# Side-chain preferences of a minibinder against an SRPBCC domain-containing protein

The target is an SRPBCC domain-containing protein from Rhodocyclales, and the sequence used here may represent a single domain of it. The site consists mainly of a helical surface and neighbouring loops, with both nonpolar and charged side chains. The binder is a 78-residue minibinder that meets this site through its third helix. All complexes described here are computed models, and all binding outcomes are predictions rather than measurements.

Target sequence: MDDTVDTGVLQMELRRVFAHPRERVFDAWTREEALMAWMGPSESIVAGPVSMDFREGGNYRICFVEAGEPDKWVQGTYLTIRRPERLMFTWSWSAPVPDAGTETTVIVDFSEVPEGTLVHLRHLRFATQAVCDMHAAGWAGTFDKLARRLDDGRC

Starting design: QLLPLAEVQKKAEELMAKIAKEAAEAGDNAEALQKLKDESDKRLDAIGGLSDSKEVERSVFYFKMFLSIQVKRAKEKQ

In the starting design, binder residues R58 and F61 lie against target P98. Further along, the binder's Y62, M65, F66 and I69 surround target M134, while its K72, R73 and E76 form salt bridges with target E66, D144 and R148, respectively. Each round mutates the best design so far and is judged against it.

## The target helix and its flanking loops

Round 1 combines Y62E and F66V, and the variant's predicted grip on the target is far looser than before. Binder Y62 originally hydrogen-bonds to the backbone of target D99 and rests against A130, V131 and M134, while binder F66 covers target D133, M134 and A137. The variant cannot be placed reliably, so its contacts are unknown. Exchanging the rings for a carboxylate and a small branched group probably leaves this largely nonpolar patch poorly covered, although neither mutation can be blamed individually.

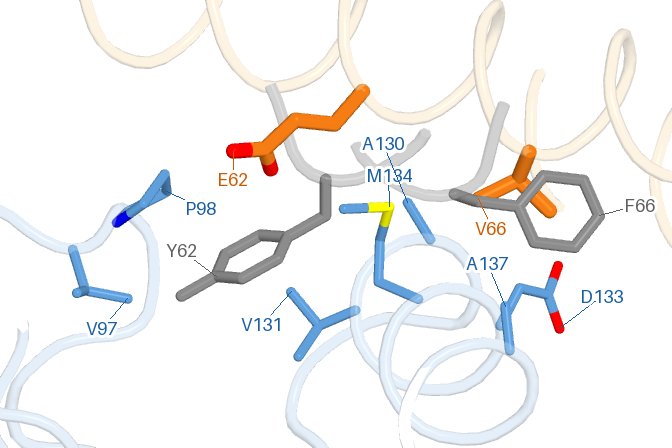
Y62E and F66V beside target V97, P98, A130, V131, D133, M134 and A137, with old side chains in gray, new ones in orange and target residues in blue. The close-ups each come from a single predicted structure, whose polar contacts are dashed; some don't hold up in repeat predictions, and the text doesn't count them.

Round 2 introduces R73A and K77R, for which weaker binding is computed. Binder R73 lies across target A140 and G141 and pairs with D144, whereas alanine makes no lasting contact. Binder K77 only grazes D144, and its replacement finds no steady partner. Loss of the R73 salt bridge and packing is a plausible cause, though the mutations are not separated.

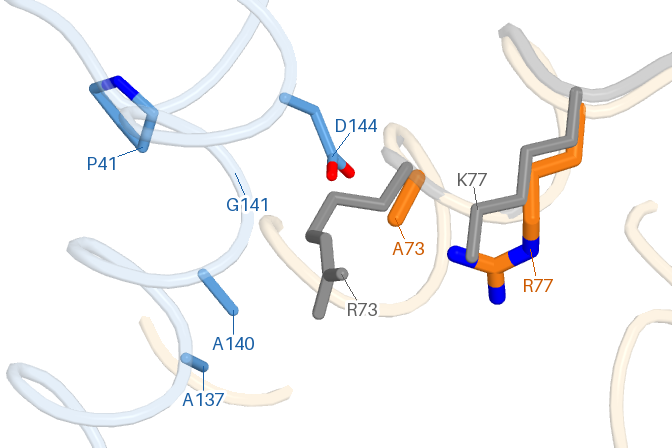
R73A and K77R with target P41, A137, A140, G141 and D144.

In round 3, I69L and E76Y are together expected to weaken the complex. Binder I69 fits among target P41, M134, A137 and G138, and leucine retains all but G138. Binder E76 touches target S42 and E43, hydrogen-bonds to the E43 backbone and forms a salt bridge with R148. Tyrosine still meets E43 and hydrogen-bonds to R148, but gives up the S42 contact, the backbone bond and the charge pairing. Either mutation could account for the decline.

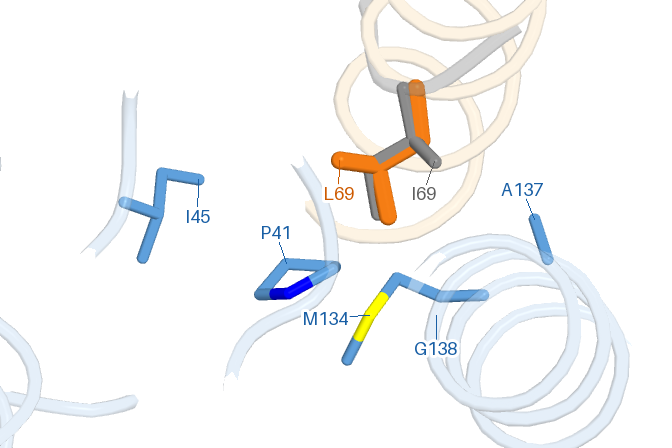
I69L among target P41, I45, M134, A137 and G138.

With K72I in place in round 4, the target is predicted to be engaged less well than by the best design so far. The binder's lysine runs alongside target S42 and pairs with E66, while isoleucine only brushes S42, S44, I45 and E66. Elsewhere, binder I69 loses target P41, and binder R58 gains a salt bridge to target D99. That gain does not compensate, which suggests that a long, positive side chain suits position 72 better than a short hydrophobic one.

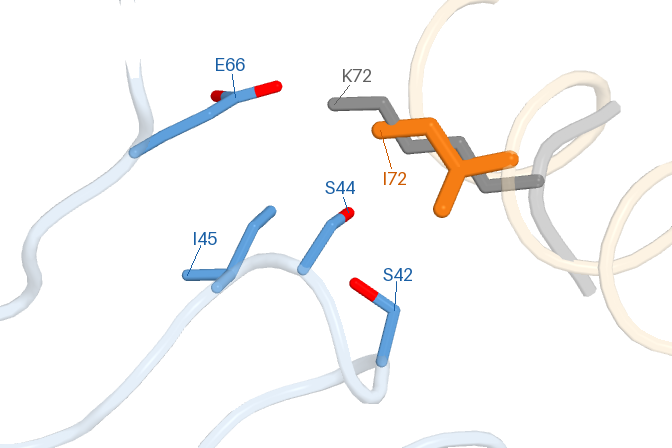
K72I beside target S42, S44, I45 and E66.

The computed verdict on round 5, E13N with E76R, is reduced binding. Binder E13 sits in the first helix without a stable target contact, and the variant yields no dependable placement. Reversing the charge at binder position 76, opposite target R148, is the more obvious liability, but this pair alone cannot establish that.

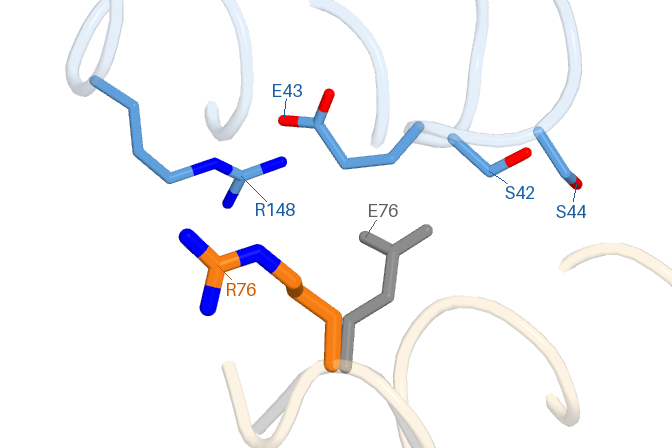
E76R near target S42, E43, S44 and R148.

## The loop around target P98

Round 6 tests F61K, which in this binder reduces predicted binding. Both the original phenylalanine and the lysine lie against target P98, so the contact survives while its character changes. An aromatic ring offers proline a broad, flat face, which a flexible, charged chain probably reproduces poorly.

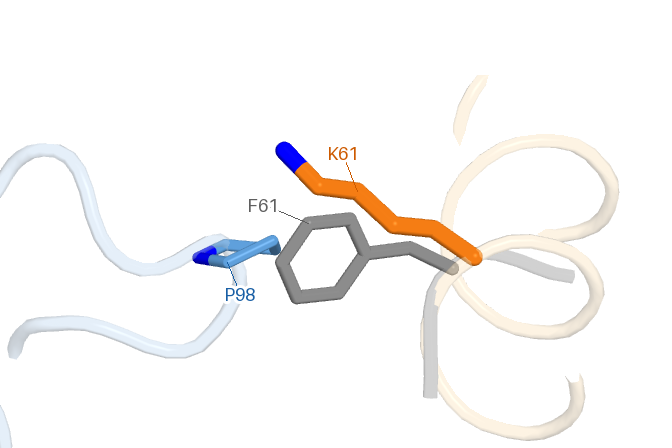
F61K against target P98.

In round 7, the F61S variant's modelled grip is looser than that of the best design so far. The small, polar serine scarcely reaches target P98, where phenylalanine sits closely. Taken with the lysine result, this suggests that position 61 benefits from a substantial nonpolar surface against the proline.

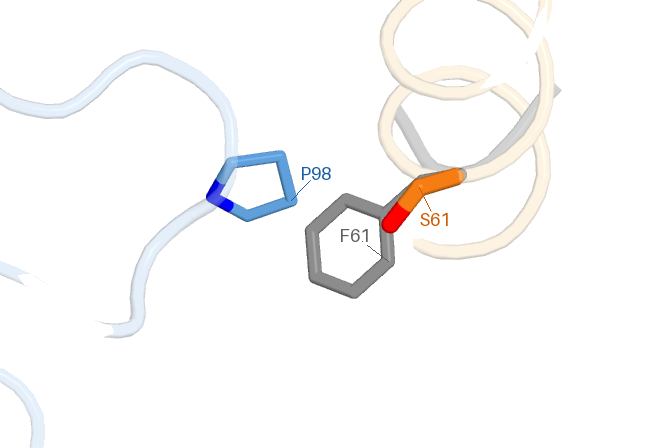
F61S next to target P98.

## The binder's C-terminal turns

Round 8 examines E76R alone, and the computation gives weaker binding. Arginine still touches target R148, but a salt bridge has become a meeting of like charges, and the glutamate's contacts with target S42 and E43 disappear, including the backbone hydrogen bond. The mutation is thus unfavourable even without E13N, probably through both repulsion and lost anchoring to the loop.

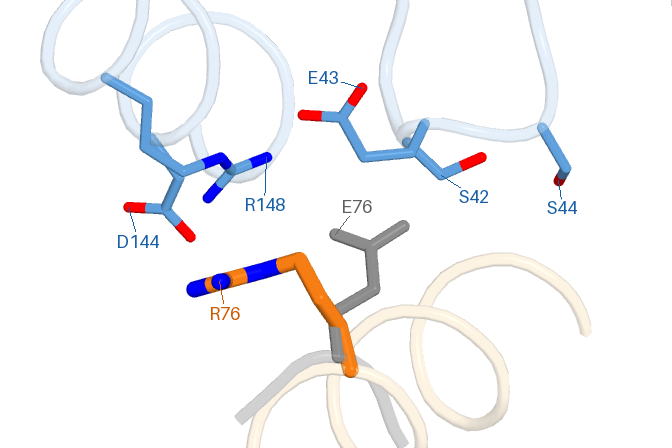
E76R with target S42, E43, S44, D144 and R148.

Q70G, in round 9, is expected to leave the complex essentially unchanged. Binder Q70 makes only glancing contact with target A137, and glycine makes none that persists, while binder R58 acquires a salt bridge to target D99. The glutamine appears to contribute little. The starting design remains the best design so far.

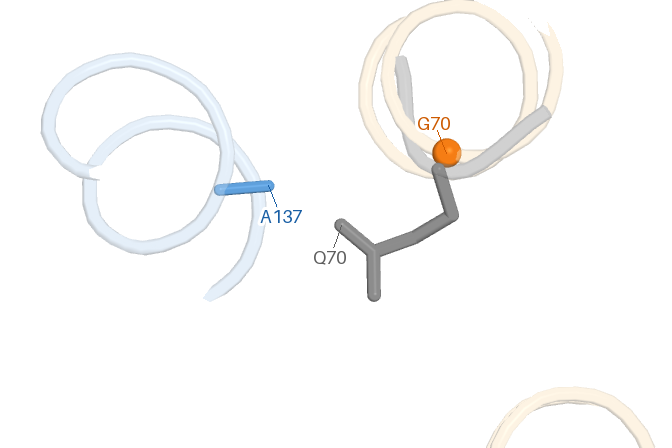
Q70G beside target A137.

With E76D in place in round 10, the modelled target is engaged far better than by the best design so far. Aspartate preserves the glutamate's interactions: contact with target S42 and E43, the hydrogen bond to the E43 backbone and the salt bridge to R148. Binder K72 meanwhile loses its contact with target S42. These contacts do not explain so large a gain, although a side chain shorter by one methylene may sacrifice less flexibility in making the same bonds. E76D is carried forward.

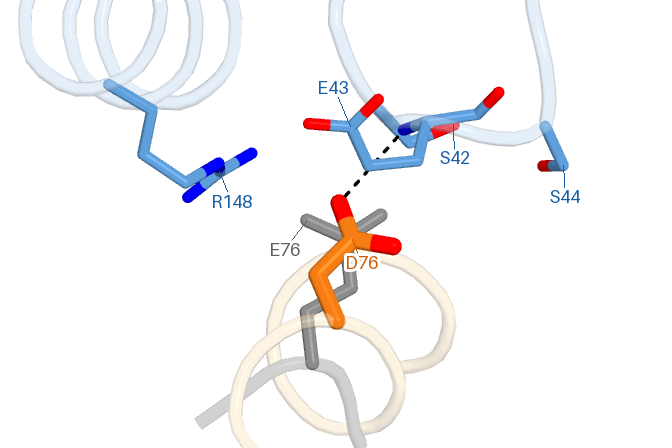
E76D alongside target S42, E43, S44 and R148.

For round 11, which pairs K72Y with D76Q, the predicted verdict is greatly reduced binding. Beforehand, binder K72 pairs with target E66 and binder D76 with target R148. Both replacements are neutral, so neither can keep its salt bridge. This is a reasonable explanation, but the variant has no trustworthy bound arrangement, and each mutation's share is unknown.

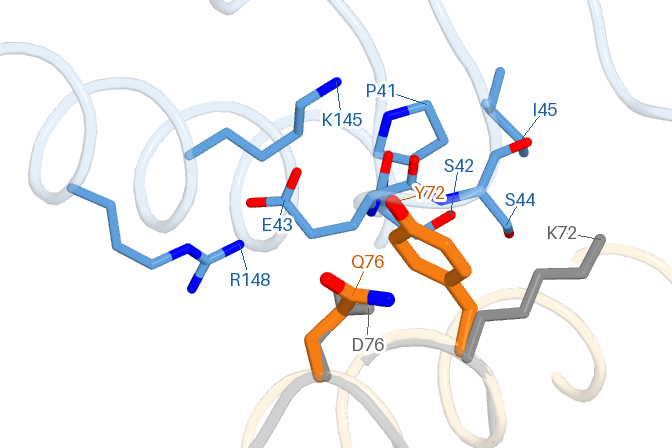
K72Y and D76Q, with the variant laid onto the earlier design's pose, near target P41, S42, E43, S44, I45, K145 and R148.

## Along the binder's third helix

In round 12, R58Y does not appreciably alter this binder's predicted binding. Tyrosine rests against target P98 just as arginine does, which suggests that either large side chain can supply this contact and that the positive charge adds little. The mutation is not retained.

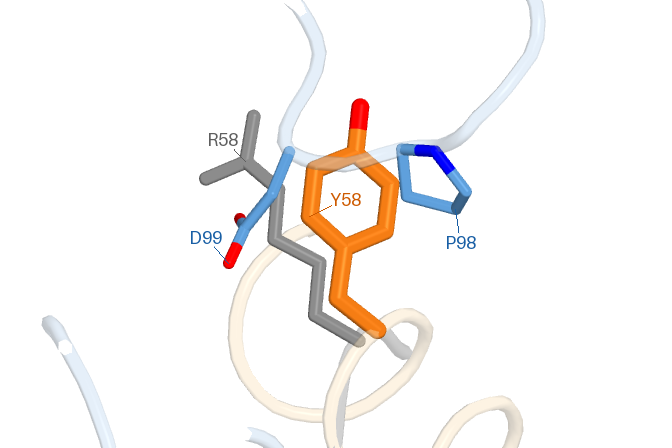
R58Y near target P98 and D99.

Round 13 brings together R43L and I69M, and the variant's computed grip is looser than before. Binder position 43, in the second helix, has no sustained target contact with either side chain. Methionine at 69 meets the same target residues as isoleucine, namely P41, M134, A137 and G138, and binder K72 regains target S42. The contacts leave the decline unexplained; a poorer fit of the flexible methionine and an effect of R43L within the binder are both possible.

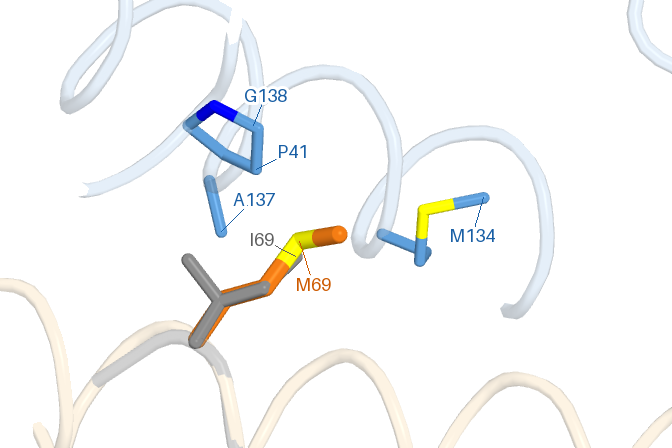
I69M among target P41, M134, A137 and G138.

Round 14 couples I69M with R73M, and weaker binding is computed for the pair. Binder M69 again keeps the isoleucine's partners, whereas M73 touches target G141 but loses A140 and the salt bridge to D144. This agrees with round 2 in suggesting a role for the arginine's charge. However, I69M also appears in the weaker variant of round 13, so the cause remains ambiguous.

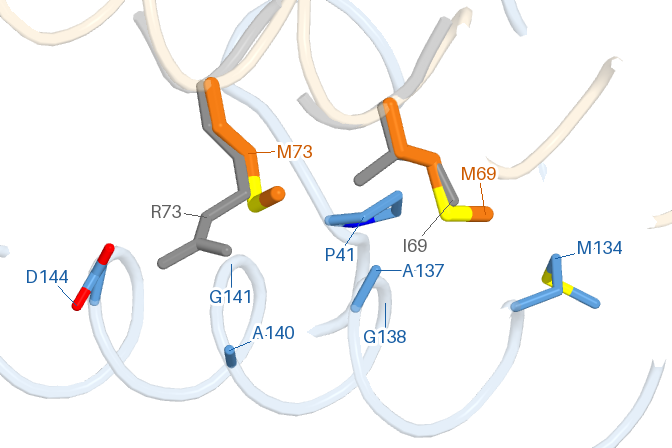
I69M and R73M with target P41, M134, A137, G138, A140, G141 and D144.

In round 15, R58T and S68K are expected to strengthen the complex greatly. Binder S68 has no steady partner, but lysine reaches target E66 and E69 and forms salt bridges with both, despite lying near the like charge of the target's own K72. At binder position 58, threonine contacts target D99 where arginine contacted P98.

The surrounding interface also adjusts. Binder K54 and E57 now meet target P98 and binder E55 meets target T128, while binder Y62 loses contact with P98 and its hydrogen bond to the D99 backbone. The gain may reflect the new charge pairing, closer seating of the start of the helix beside a smaller residue 58, or both. The two mutations are carried forward together, alongside E76D.

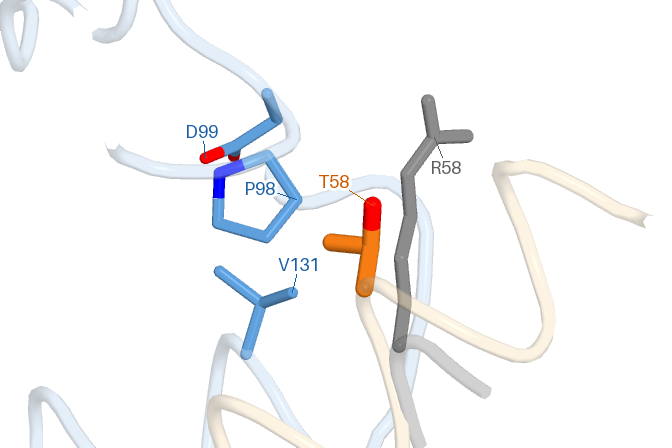
R58T beside target P98, D99 and V131.

## The periphery near target A130 and P98

With M16R in place in round 16, the target is predicted to be engaged far worse than by the best design so far. Binder M16, in the first helix, only skims target A130, and arginine holds no stable contact. Elsewhere, binder R43 gains a salt bridge to target D133 and binder Q70 meets target A137, but binder K54 and E57 leave target P98 and binder Y62 loses target H135. This pattern suggests an indirect effect, in which arginine changes how the binder sits on the site.

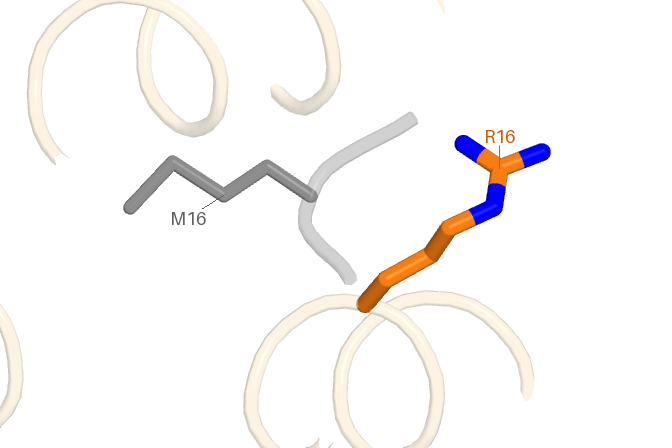
M16R, with the old binder laid onto the new pose and no target residue close enough to be drawn.

The modelled verdict on K54L, in round 17, is about the same binding. Leucine preserves the lysine's contact with target P98, although binder Y62 loses contact with target V97. Position 54 seems to offer the proline mainly hydrocarbon surface, which either side chain provides. K54 is kept.

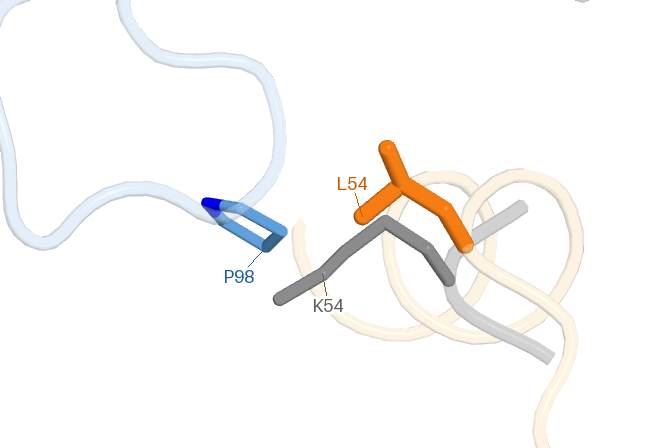
K54L against target P98.

Round 18 tests M16D, which leaves this binder's predicted binding much as it is. Aspartate, like methionine, makes only marginal contact with target A130, and binder E55 loses target T128. Methionine therefore appears dispensable, and the penalty in round 16 probably reflects arginine's particular size or positive charge. M16D is not adopted.

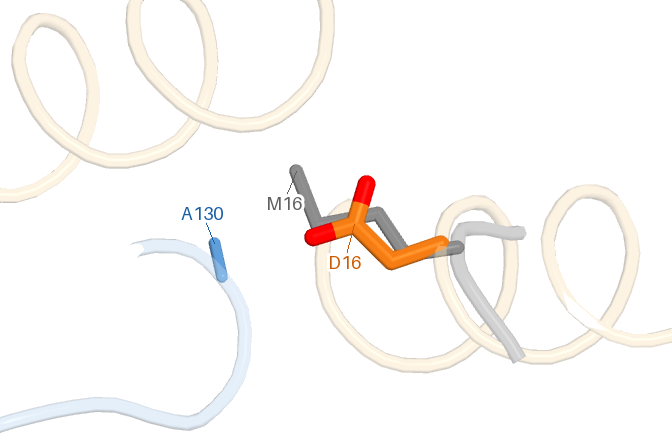
M16D near target A130.

## The interface as a whole

The best design overall is that of round 15, carrying R58T, S68K and E76D. It is predicted to bind far better than the starting design, and its interface is modelled with confidence.

Final design: QLLPLAEVQKKAEELMAKIAKEAAEAGDNAEALQKLKDESDKRLDAIGGLSDSKEVETSVFYFKMFLKIQVKRAKDKQ

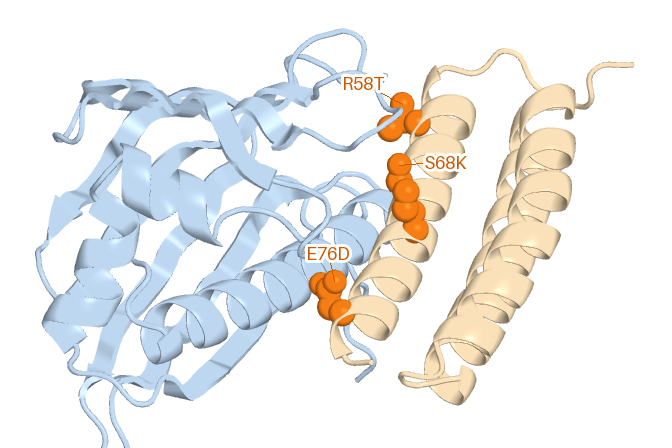
The whole final complex, with the target in pale blue, the binder in pale orange and side chains that differ from the start as orange spheres.

The predictions favour a binder helix with an aromatic and hydrophobic centre. Binder F61 covers target V97 and P98, and is preferred to lysine or serine. Binder Y62, M65, F66 and I69 enclose target M134, with Y62 also hydrogen-bonding to target D99. Keeping the rings at 62 and 66 and isoleucine at 69 is the best-supported choice, although that evidence comes from paired mutations.

Beyond this centre, the predictions favour complementary charges: binder K68 facing target E66 and E69, binder K72 facing target E66, and binder R73 facing target D144. Support for K68 comes jointly with T58, and R73 is never changed alone. The clearest preference is at binder position 76, where an acid, aspartate rather than glutamate, links the target's E43 backbone to R148. Binder positions 54, 58 and 70 tolerate the single substitutions tested. The changes to avoid, on these predictions, are removing the central aromatic rings, neutralising or reversing the paired charges, and placing arginine at position 16.